Mutations in a minibinder against VicR

The target is the DNA-binding response regulator VicR from Bacteria division CPR2, possibly a single domain of it.

Target sequence: MKILVIEDEKILAQTIEKSLQQIGHEIELAFDGEEGLDRANSVKDINLILLDLMLPIKDGFTVLDELKQNEKTKNIPVIIMSNIAEEAKIKQGEDMGANGYLIKSNLSIEELSEIVNRFA

Starting binder sequence: MSPKEQGAFNAKLQFFVFHFLKDLKKAGKIDQDLMRHIFDVFSAELDAAPMTERDAVELAYREIRLARQ

Here is the predicted structure of the unmutated complex.
Amino acid sequence: MKILVIEDEKILAQTIEKSLQQIGHEIELAFDGEEGLDRANSVKDINLILLDLMLPIKDGFTVLDELKQNEKTKNIPVIIMSNIAEEAKIKQGEDMGANGYLIKSNLSIEELSEIVNRFA
Amino acid sequence: MSPKEQGAFNAKLQFFVFHFLKDLKKAGKIDQDLMRHIFDVFSAELDAAPMTERDAVELAYREIRLARQ
């Protein structure tokens, strides 16, 4: 599966990248919202987007909204990531078309693999 | 260990190291630059050969000792 990871914290982004590659996925990284939107539009065959809500410059909810308004990207499943499970943010992401939610603070390959496999 | 089992173990080890280093940073034991350095050394060594959790912890403390010299 080809997965775009949009995450500004480079060590976490590379941890996600390397761990998913170890279990057979192909990864595209973006370190801010604009780079993420550019890659979502230009890279062929992205099957899933992991999107950090806490991005610099263009926040994650704005990125989510733009992904879902664009004909090229609106059908790509989006899993949002946040440091804290907040029911309001989960609800907001769902209302905007997000397909799942992950908590970054204790993220494990087991959790990541489980949600990724739902879209395989 | 099969290739699939080795990949799953390595993926788990990758997250173990991330959280371990993040905890050390929260505790004030390392700064962001040292955390990045240790992560890069770990990733390169894991790419070259299998590692255990003990190997990763020993690597981290080795790099901390070197940084304090």
């Amino acid at each position: 599966m080809k997965i775009l990871v949009i995450e500004d914290e480079k060590i976490l982004a590379q941890t996600i990248e390397k761990s998913l590659q170890q279990i057979g996925h192909e990864i595209e990284l973006a370190f801010d919202g604009e780079e993420g939107l550019d890659r979502a539009n230009s890279v062929k065959d992205i099957n899933l987007i992991l999107l950090d809500l806490m991005l610099p410059i263009k926040d994650g909810f704005t990125v989510l909204d733009e992904l879902k308004q664009n004909e090229k990207t609106k059908n790509i499943p989006v899993i949002i990531m946040s440091n804290i499970a907040e029911e309001a943010k989960i609800k907001q992401g769902e209302d905007m078309g997000a397909n799942g939610y992950l908590i970054k603070s204790n993220l494990s390959i087991e959790e990541l693999s489980e949600i990724v496999n739902r879209f395989a | 260990m099969s290739p699939k089992e080795q990949g799953a173990f390595n993926a788990k080890l990758q997250f173990f190291v991330f959280h371990f280093l993040k905890d050390l940073k929260k505790a004030g034991k390392i700064d962001q630059d040292l955390m990045r350095h240790i992560f890069d050394v770990f990733s390169a060594e894991l790419d070259a050969a299998p590692m255990t959790e003990r190997d990763a912890v020993e690597l981290a403390y080795r790099e901390i000792r070197l940084a304090r010299q």

All structures and effects on binding described here are computed predictions, not measurements.

Phe18 to Tyr with Asp47 to Glu improves predicted affinity over the starting binder. Phe18, on the binder's first helix, lies against the target's Ile11, Leu12 and Thr15. Tyrosine keeps these contacts and adds a hydrogen bond to target Glu9, a natural partner for its hydroxyl. Position 47, on the second helix, only grazes target Lys18 with either acid. Neither mutation can be credited alone, and both enter the template, the best design so far, on which each new variant is built.

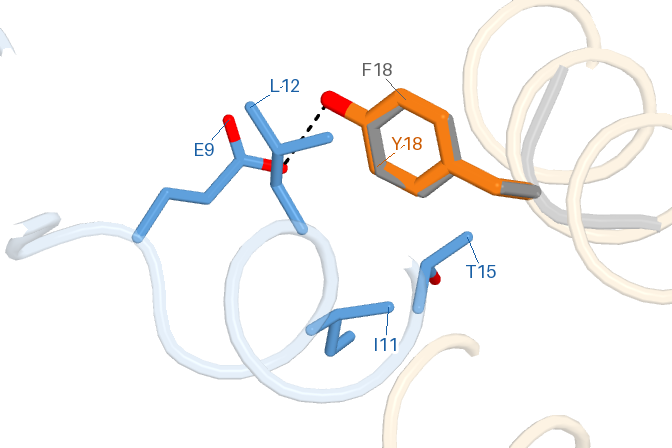
Phe18 to Tyr, with the old side chain in gray, the new one in orange, and target Glu9, Ile11, Leu12 and Thr15 in blue. Only one of the repeated predictions is pictured each time, with dashes for its possible hydrogen bonds; a bond that most other predictions lack is treated as absent in the text.

As far as predicted binding goes, Asn10 to Ser with Phe39 to Met is strongly detrimental. Serine still touches target Gln22 from the first helix. On the second, the Phe39 ring covers the target's Ile11, Gln14 and Lys18, whereas methionine only skims Ile11 and Thr15. Losing this broad contact is the likelier cause, though the mutations are not separated.

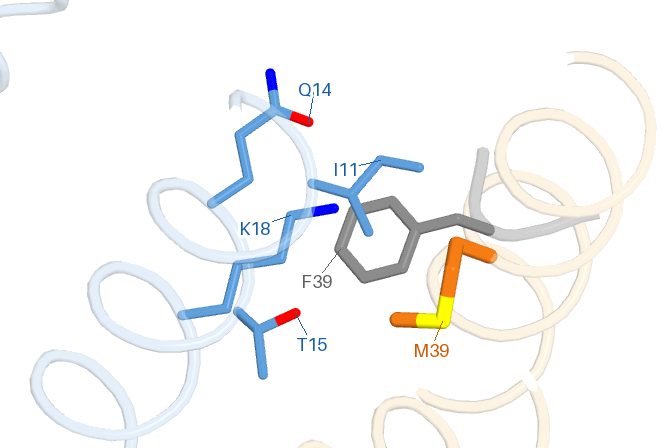
Phe39 to Met, with target Ile11, Gln14, Thr15 and Lys18.

For Arg36 to Gln, the prediction is enhanced binding. Glutamine at this second-helix position preserves the packing against target Ile11 and the hydrogen bond to target Gln14, and also meets target Lys10. A neutral amide probably sits more comfortably beside that lysine than a positive arginine does. Gln36 joins the template.

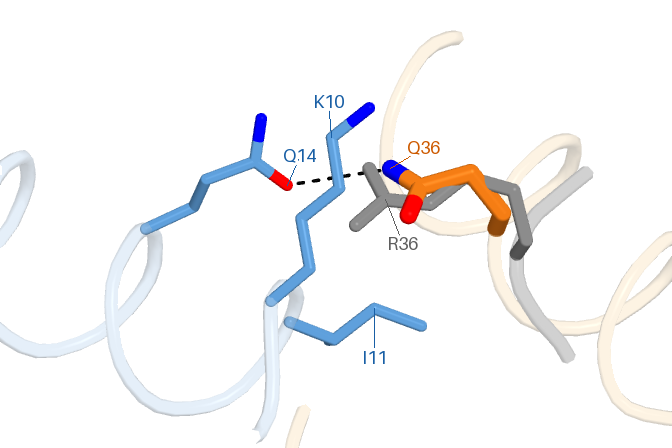
Arg36 to Gln, with target Lys10, Ile11 and Gln14.

In silico, the variant combining Phe39 to Thr and Asp40 to Arg declines in affinity relative to the template. The small threonine reaches only target Ile11, giving up Gln14, Thr15 and Lys18, and several other binder residues lose some packing. Position 40 has no lasting contact before or after, which points toward the missing ring, although the charge reversal may contribute.

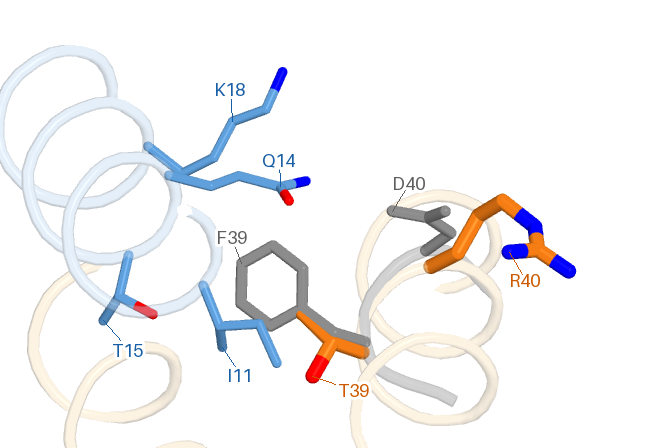
Phe39 to Thr and Asp40 to Arg, with target Ile11, Gln14, Thr15 and Lys18.

With Phe15 to Thr and His19 to Gln, predicted affinity is greatly diminished. In the template's first helix, Phe15 nestles among the target's Thr15, Ile16, Ser19, Leu107, Ser108, Ile109 and Leu112, while His19 touches target Asn106 and hydrogen bonds to the Leu107 backbone. The variant cannot be placed reliably on the target, so its contacts are unknown. Threonine is plausibly too small and polar for that largely hydrophobic site, but the share due to Gln19 is unresolved.

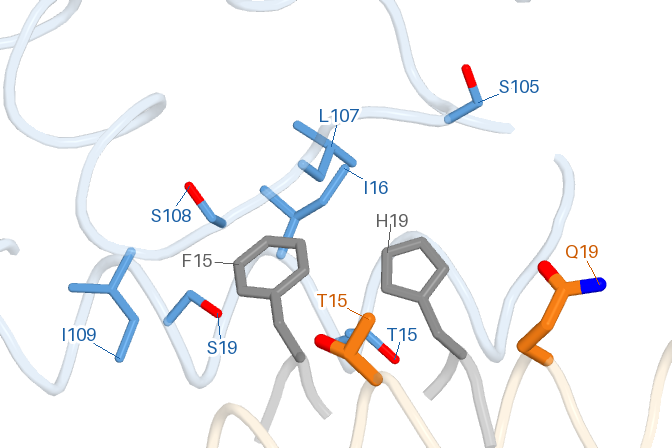
Phe15 to Thr and His19 to Gln, with target residues including Ile16, Ser19, Leu107 and Ile109.

For binding the target, Phe39 to Leu with Ser43 to Ala is predicted to be highly detrimental. Alanine maintains the serine's contact with target Lys18, but leucine retains only target Ile11 from the ring's footprint. The binder's Tyr18 also loses its hydrogen bond to target Glu9. Hydrophobicity alone seems insufficient at position 39, where the ring's breadth probably matters.

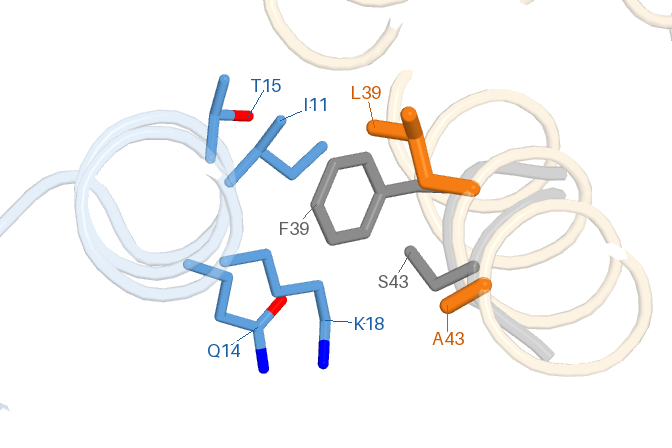
Phe39 to Leu and Ser43 to Ala, with target Ile11, Gln14, Thr15 and Lys18.

The predicted call on Gly7 to Glu is reduced binding. Glycine, early in the first helix, lies just within reach of the target's Gln22 and Ile23. Glutamate settles against Gln22, while the binder's Gln36 loses touch with target Lys10. These small shifts do not clearly explain the decline.

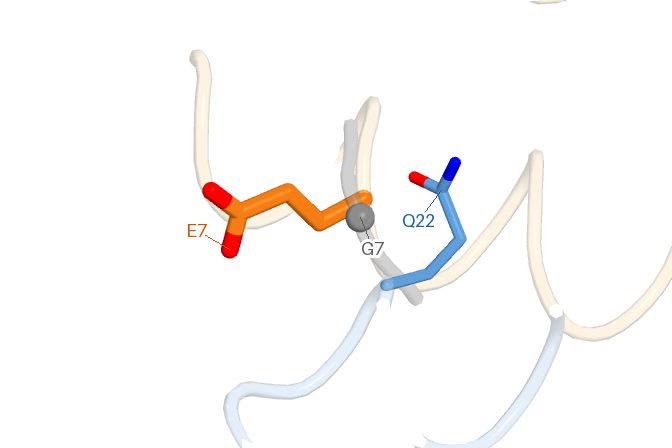
Gly7 to Glu, with target Gln22.

The computed affinity of the Glu47 to Gln variant is on par with the template. Glutamate only brushes target Lys18 and glutamine makes no persistent contact, so there appears to be little to lose by removing the charge. The template keeps Glu47.

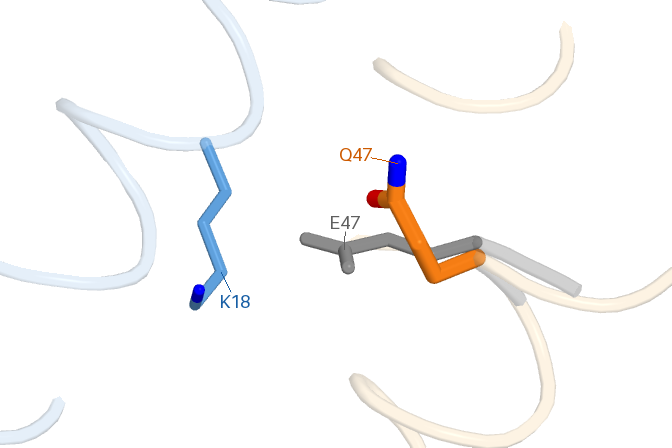
Glu47 to Gln, with target Lys18.

Gln32 to Arg retains the template's predicted affinity. This second-helix residue trades a glancing contact with target Ile11 for one with Lys10, suggesting a peripheral position. Elsewhere, binder Lys22 loses a salt bridge to target Glu9 and binder Lys12 gains contact with target Ile109, with no evident net effect. The mutation is not carried forward.

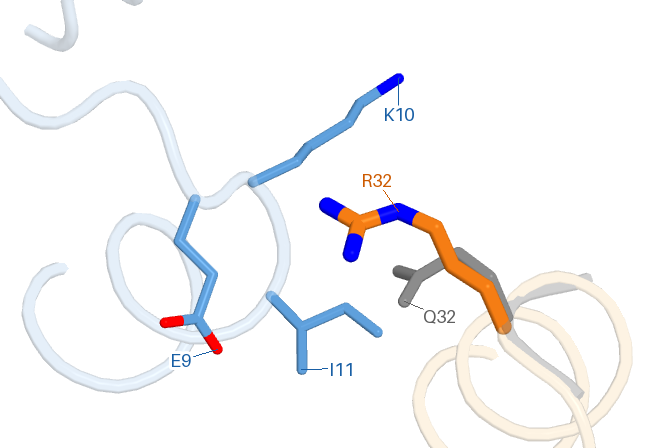
Gln32 to Arg, with target Glu9, Lys10 and Ile11.

Where modelled binding is concerned, Ala11 to Leu is severely detrimental. Ala11, on the first helix, fits against the target's Ser19 and Ile109 and hydrogen bonds to Ser19 through its backbone. Leucine additionally reaches target Gln22, but the hydrogen bond disappears, binder Asn10 parts from Gln22, and binder Gln14 parts from target Thr15 and Lys18. The larger side chain probably wedges the helix away from a close fit.

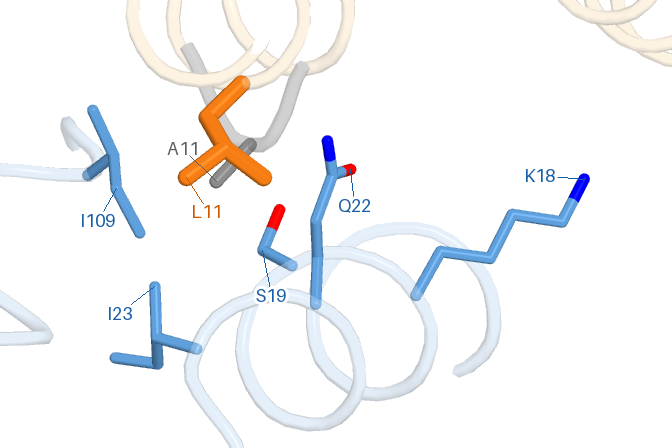
Ala11 to Leu, with target Lys18, Ser19, Gln22, Ile23 and Ile109.

His19 to Arg is predicted to do essentially nothing to binding. Arginine preserves the contact with target Asn106 and the hydrogen bond to the Leu107 backbone, and adds bonds to the backbone of Lys104 and Ser105 in the same loop. The cost of ordering and desolvating a long, charged side chain may offset these gains. His19 stays.

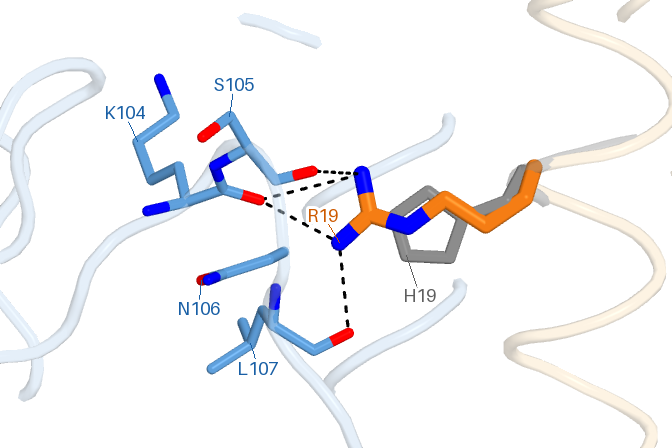
His19 to Arg, with target Lys104, Ser105, Asn106 and Leu107.

In silico, the Ser43 to Asp variant roughly matches the template's affinity. Aspartate rests against target Lys18 as serine does, forming no salt bridge despite the opposite charges. Binder Gln14 exchanges contact with target Thr15 for a hydrogen bond to the Ser19 backbone, and Phe39 loses contact with target Lys18. The changes seem to balance, and Ser43 is kept.

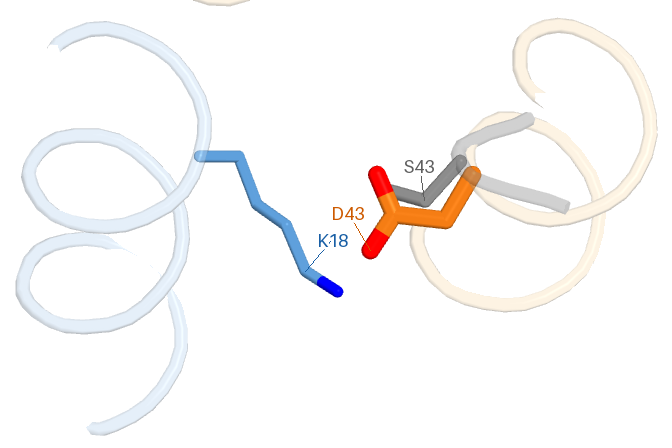
Ser43 to Asp, with target Lys18.

Met35 to Ile leaves predicted affinity diminished versus the template. Both side chains lean on target Ile11 from the second helix, so the contacts do not account for the difference. Flexible methionine may adapt to this surface better than branched isoleucine.

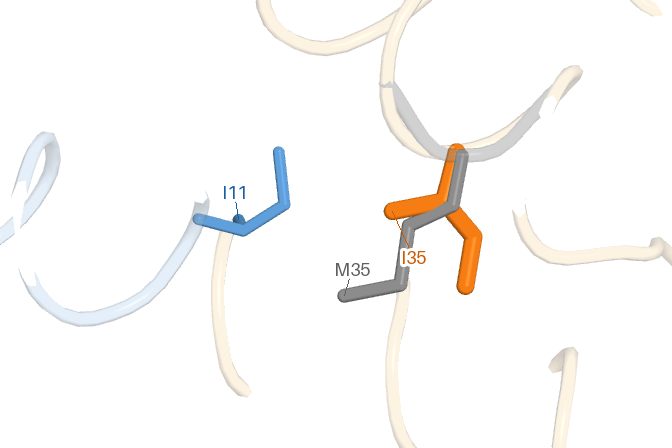
Met35 to Ile, with target Ile11.

As far as binding goes, mutating the binder's Gln14 to Tyr is predicted to be beneficial. From the first helix, glutamine touches the target's Thr15 and Lys18, whereas tyrosine spreads across Lys18, Ser19 and Gln22. Its flat ring probably covers this stretch of target helix more effectively, even though the binder's Phe39 and Ser43 no longer press against Lys18. Tyr14 enters the template.

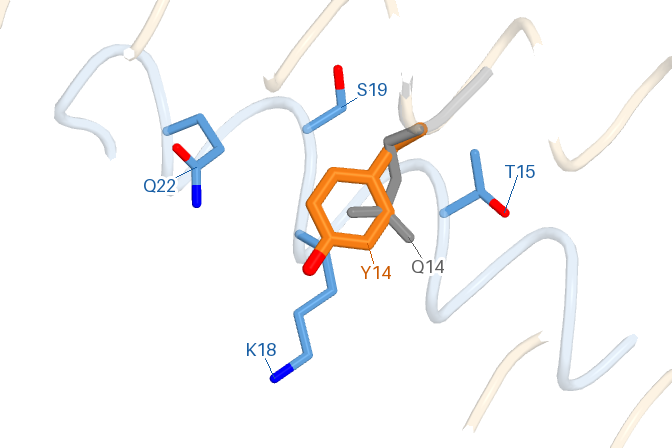
Gln14 to Tyr, with target Thr15, Lys18, Ser19 and Gln22.

For Tyr18 to Phe with His19 to Tyr, the prediction is little change in binding. Phenylalanine gives up target Glu9, hydrogen bond included, but still covers Ile11, Leu12 and Thr15. Tyr19 reproduces the histidine's contacts with target Asn106 and the Leu107 backbone. Either the bond to Glu9 is worth little here or Tyr19 compensates for it. The template retains Tyr18 and His19.

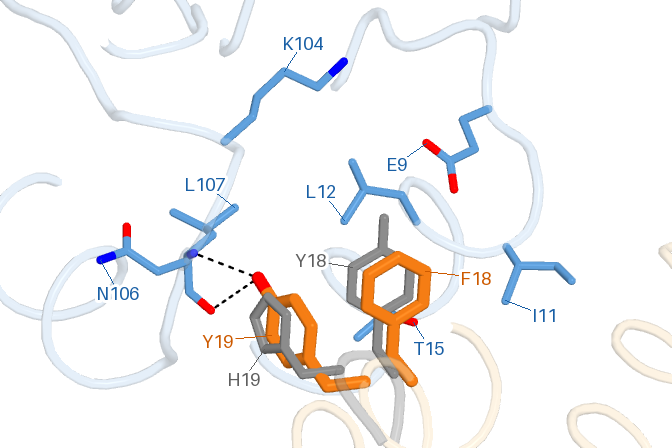
Tyr18 to Phe and His19 to Tyr, with target residues including Glu9, Ile11, Asn106 and Leu107.

The modelled affinity of the Ala8 to Val variant is level with the template. Both residues merely graze target Ile23 from the first helix, so the added hydrophobic bulk apparently finds little to bury itself against. Valine is not adopted.

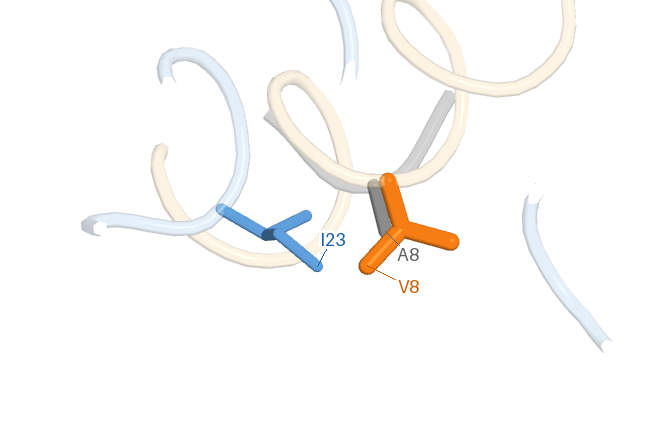
Ala8 to Val, with target Ile23.

With Glu47 to Lys, predicted affinity is retained. In the current template Glu47 forms a salt bridge with target Lys18, and the mutation replaces it with neighbouring positive charges. That this is tolerated suggests a weak pairing, perhaps screened by solvent, and agrees with the neutral glutamine variant. Glu47 remains.

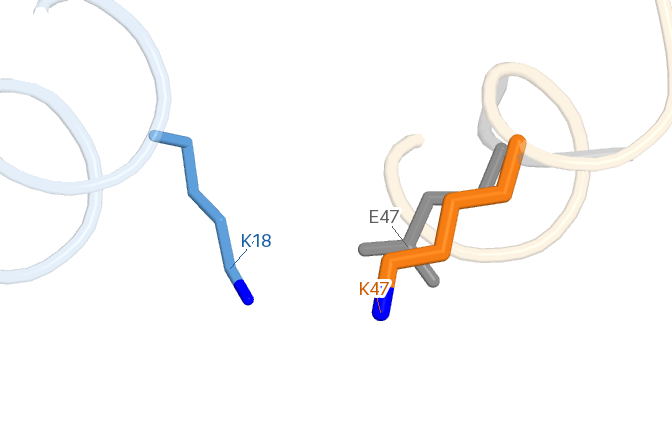
Glu47 to Lys, with target Lys18.

Ala11 to Gln with Ser43 to Leu is expected to be very detrimental to binding. Gln11 hydrogen bonds to the backbone of target Ser19 and extends to Gln22 and Ile23, but the bond made by the alanine's own backbone is gone. Leu43 lies more fully against target Lys18, which loses its salt bridge to binder Glu47. The mutations are not separated, but the similar result with Leu11 suggests that bulk at position 11 is the main problem.

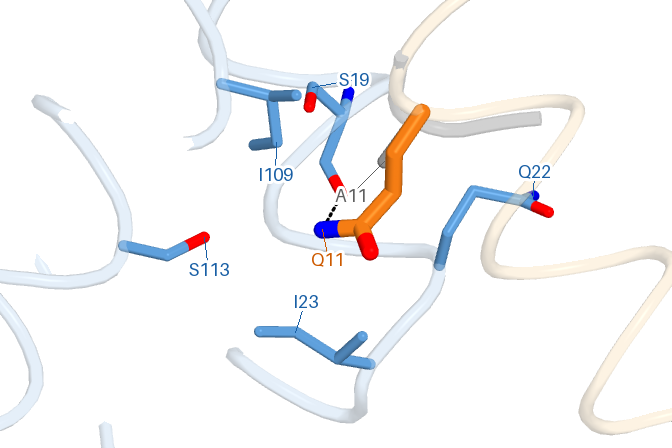
Ala11 to Gln, with target Ser19, Gln22, Ile23, Ile109 and Ser113.

The best design carries Gln14 to Tyr, Phe18 to Tyr, Arg36 to Gln and Asp47 to Glu. It is predicted to bind far better than the starting binder, and its interface is modelled with confidence.

Final binder sequence: MSPKEQGAFNAKLYFFVYHFLKDLKKAGKIDQDLMQHIFDVFSAELEAAPMTERDAVELAYREIRLARQ

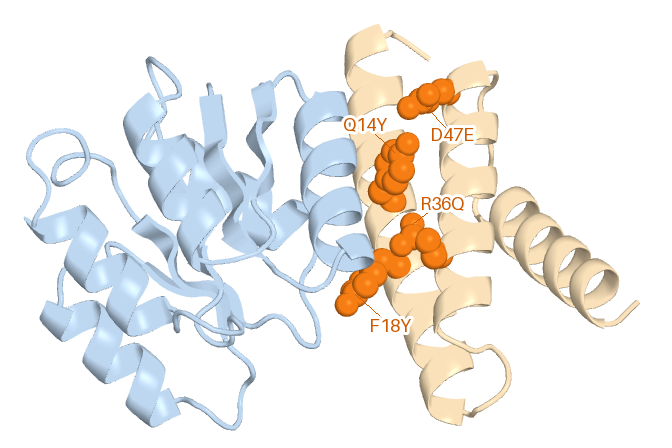
The final complex, with the target in pale blue, the binder in pale orange, and side chains that differ from the start as orange spheres.

Against this target, the predictions favor aromatic side chains arranged beside a small, closely fitting residue. On the binder's first helix, Ala11 sits against target Ser19 and Ile109, Phe15 fills the hydrophobic site around target Ile16, Leu107 and Leu112, and Tyr14 covers target Lys18, Ser19 and Gln22. A ring at position 18 lies over target Ile11, Leu12 and Thr15, though the value of its hydroxyl is unsettled. Position 19 accepts different side chains that hydrogen bond to the target's Leu107 backbone. On the second helix, the predictions favor Met35, a neutral Gln36 and the ring of Phe39, all gathered around target Ile11.

The predictions disfavor larger residues at binder position 11, glutamate at 7 and isoleucine at 35. Every variant lacking the ring at 15 or 39 also fares worse, although each carries a second mutation. The single mutations tried at positions 8, 32, 43 and 47 make little difference, and added hydrogen bonds or complementary charges do not by themselves ensure better predicted binding.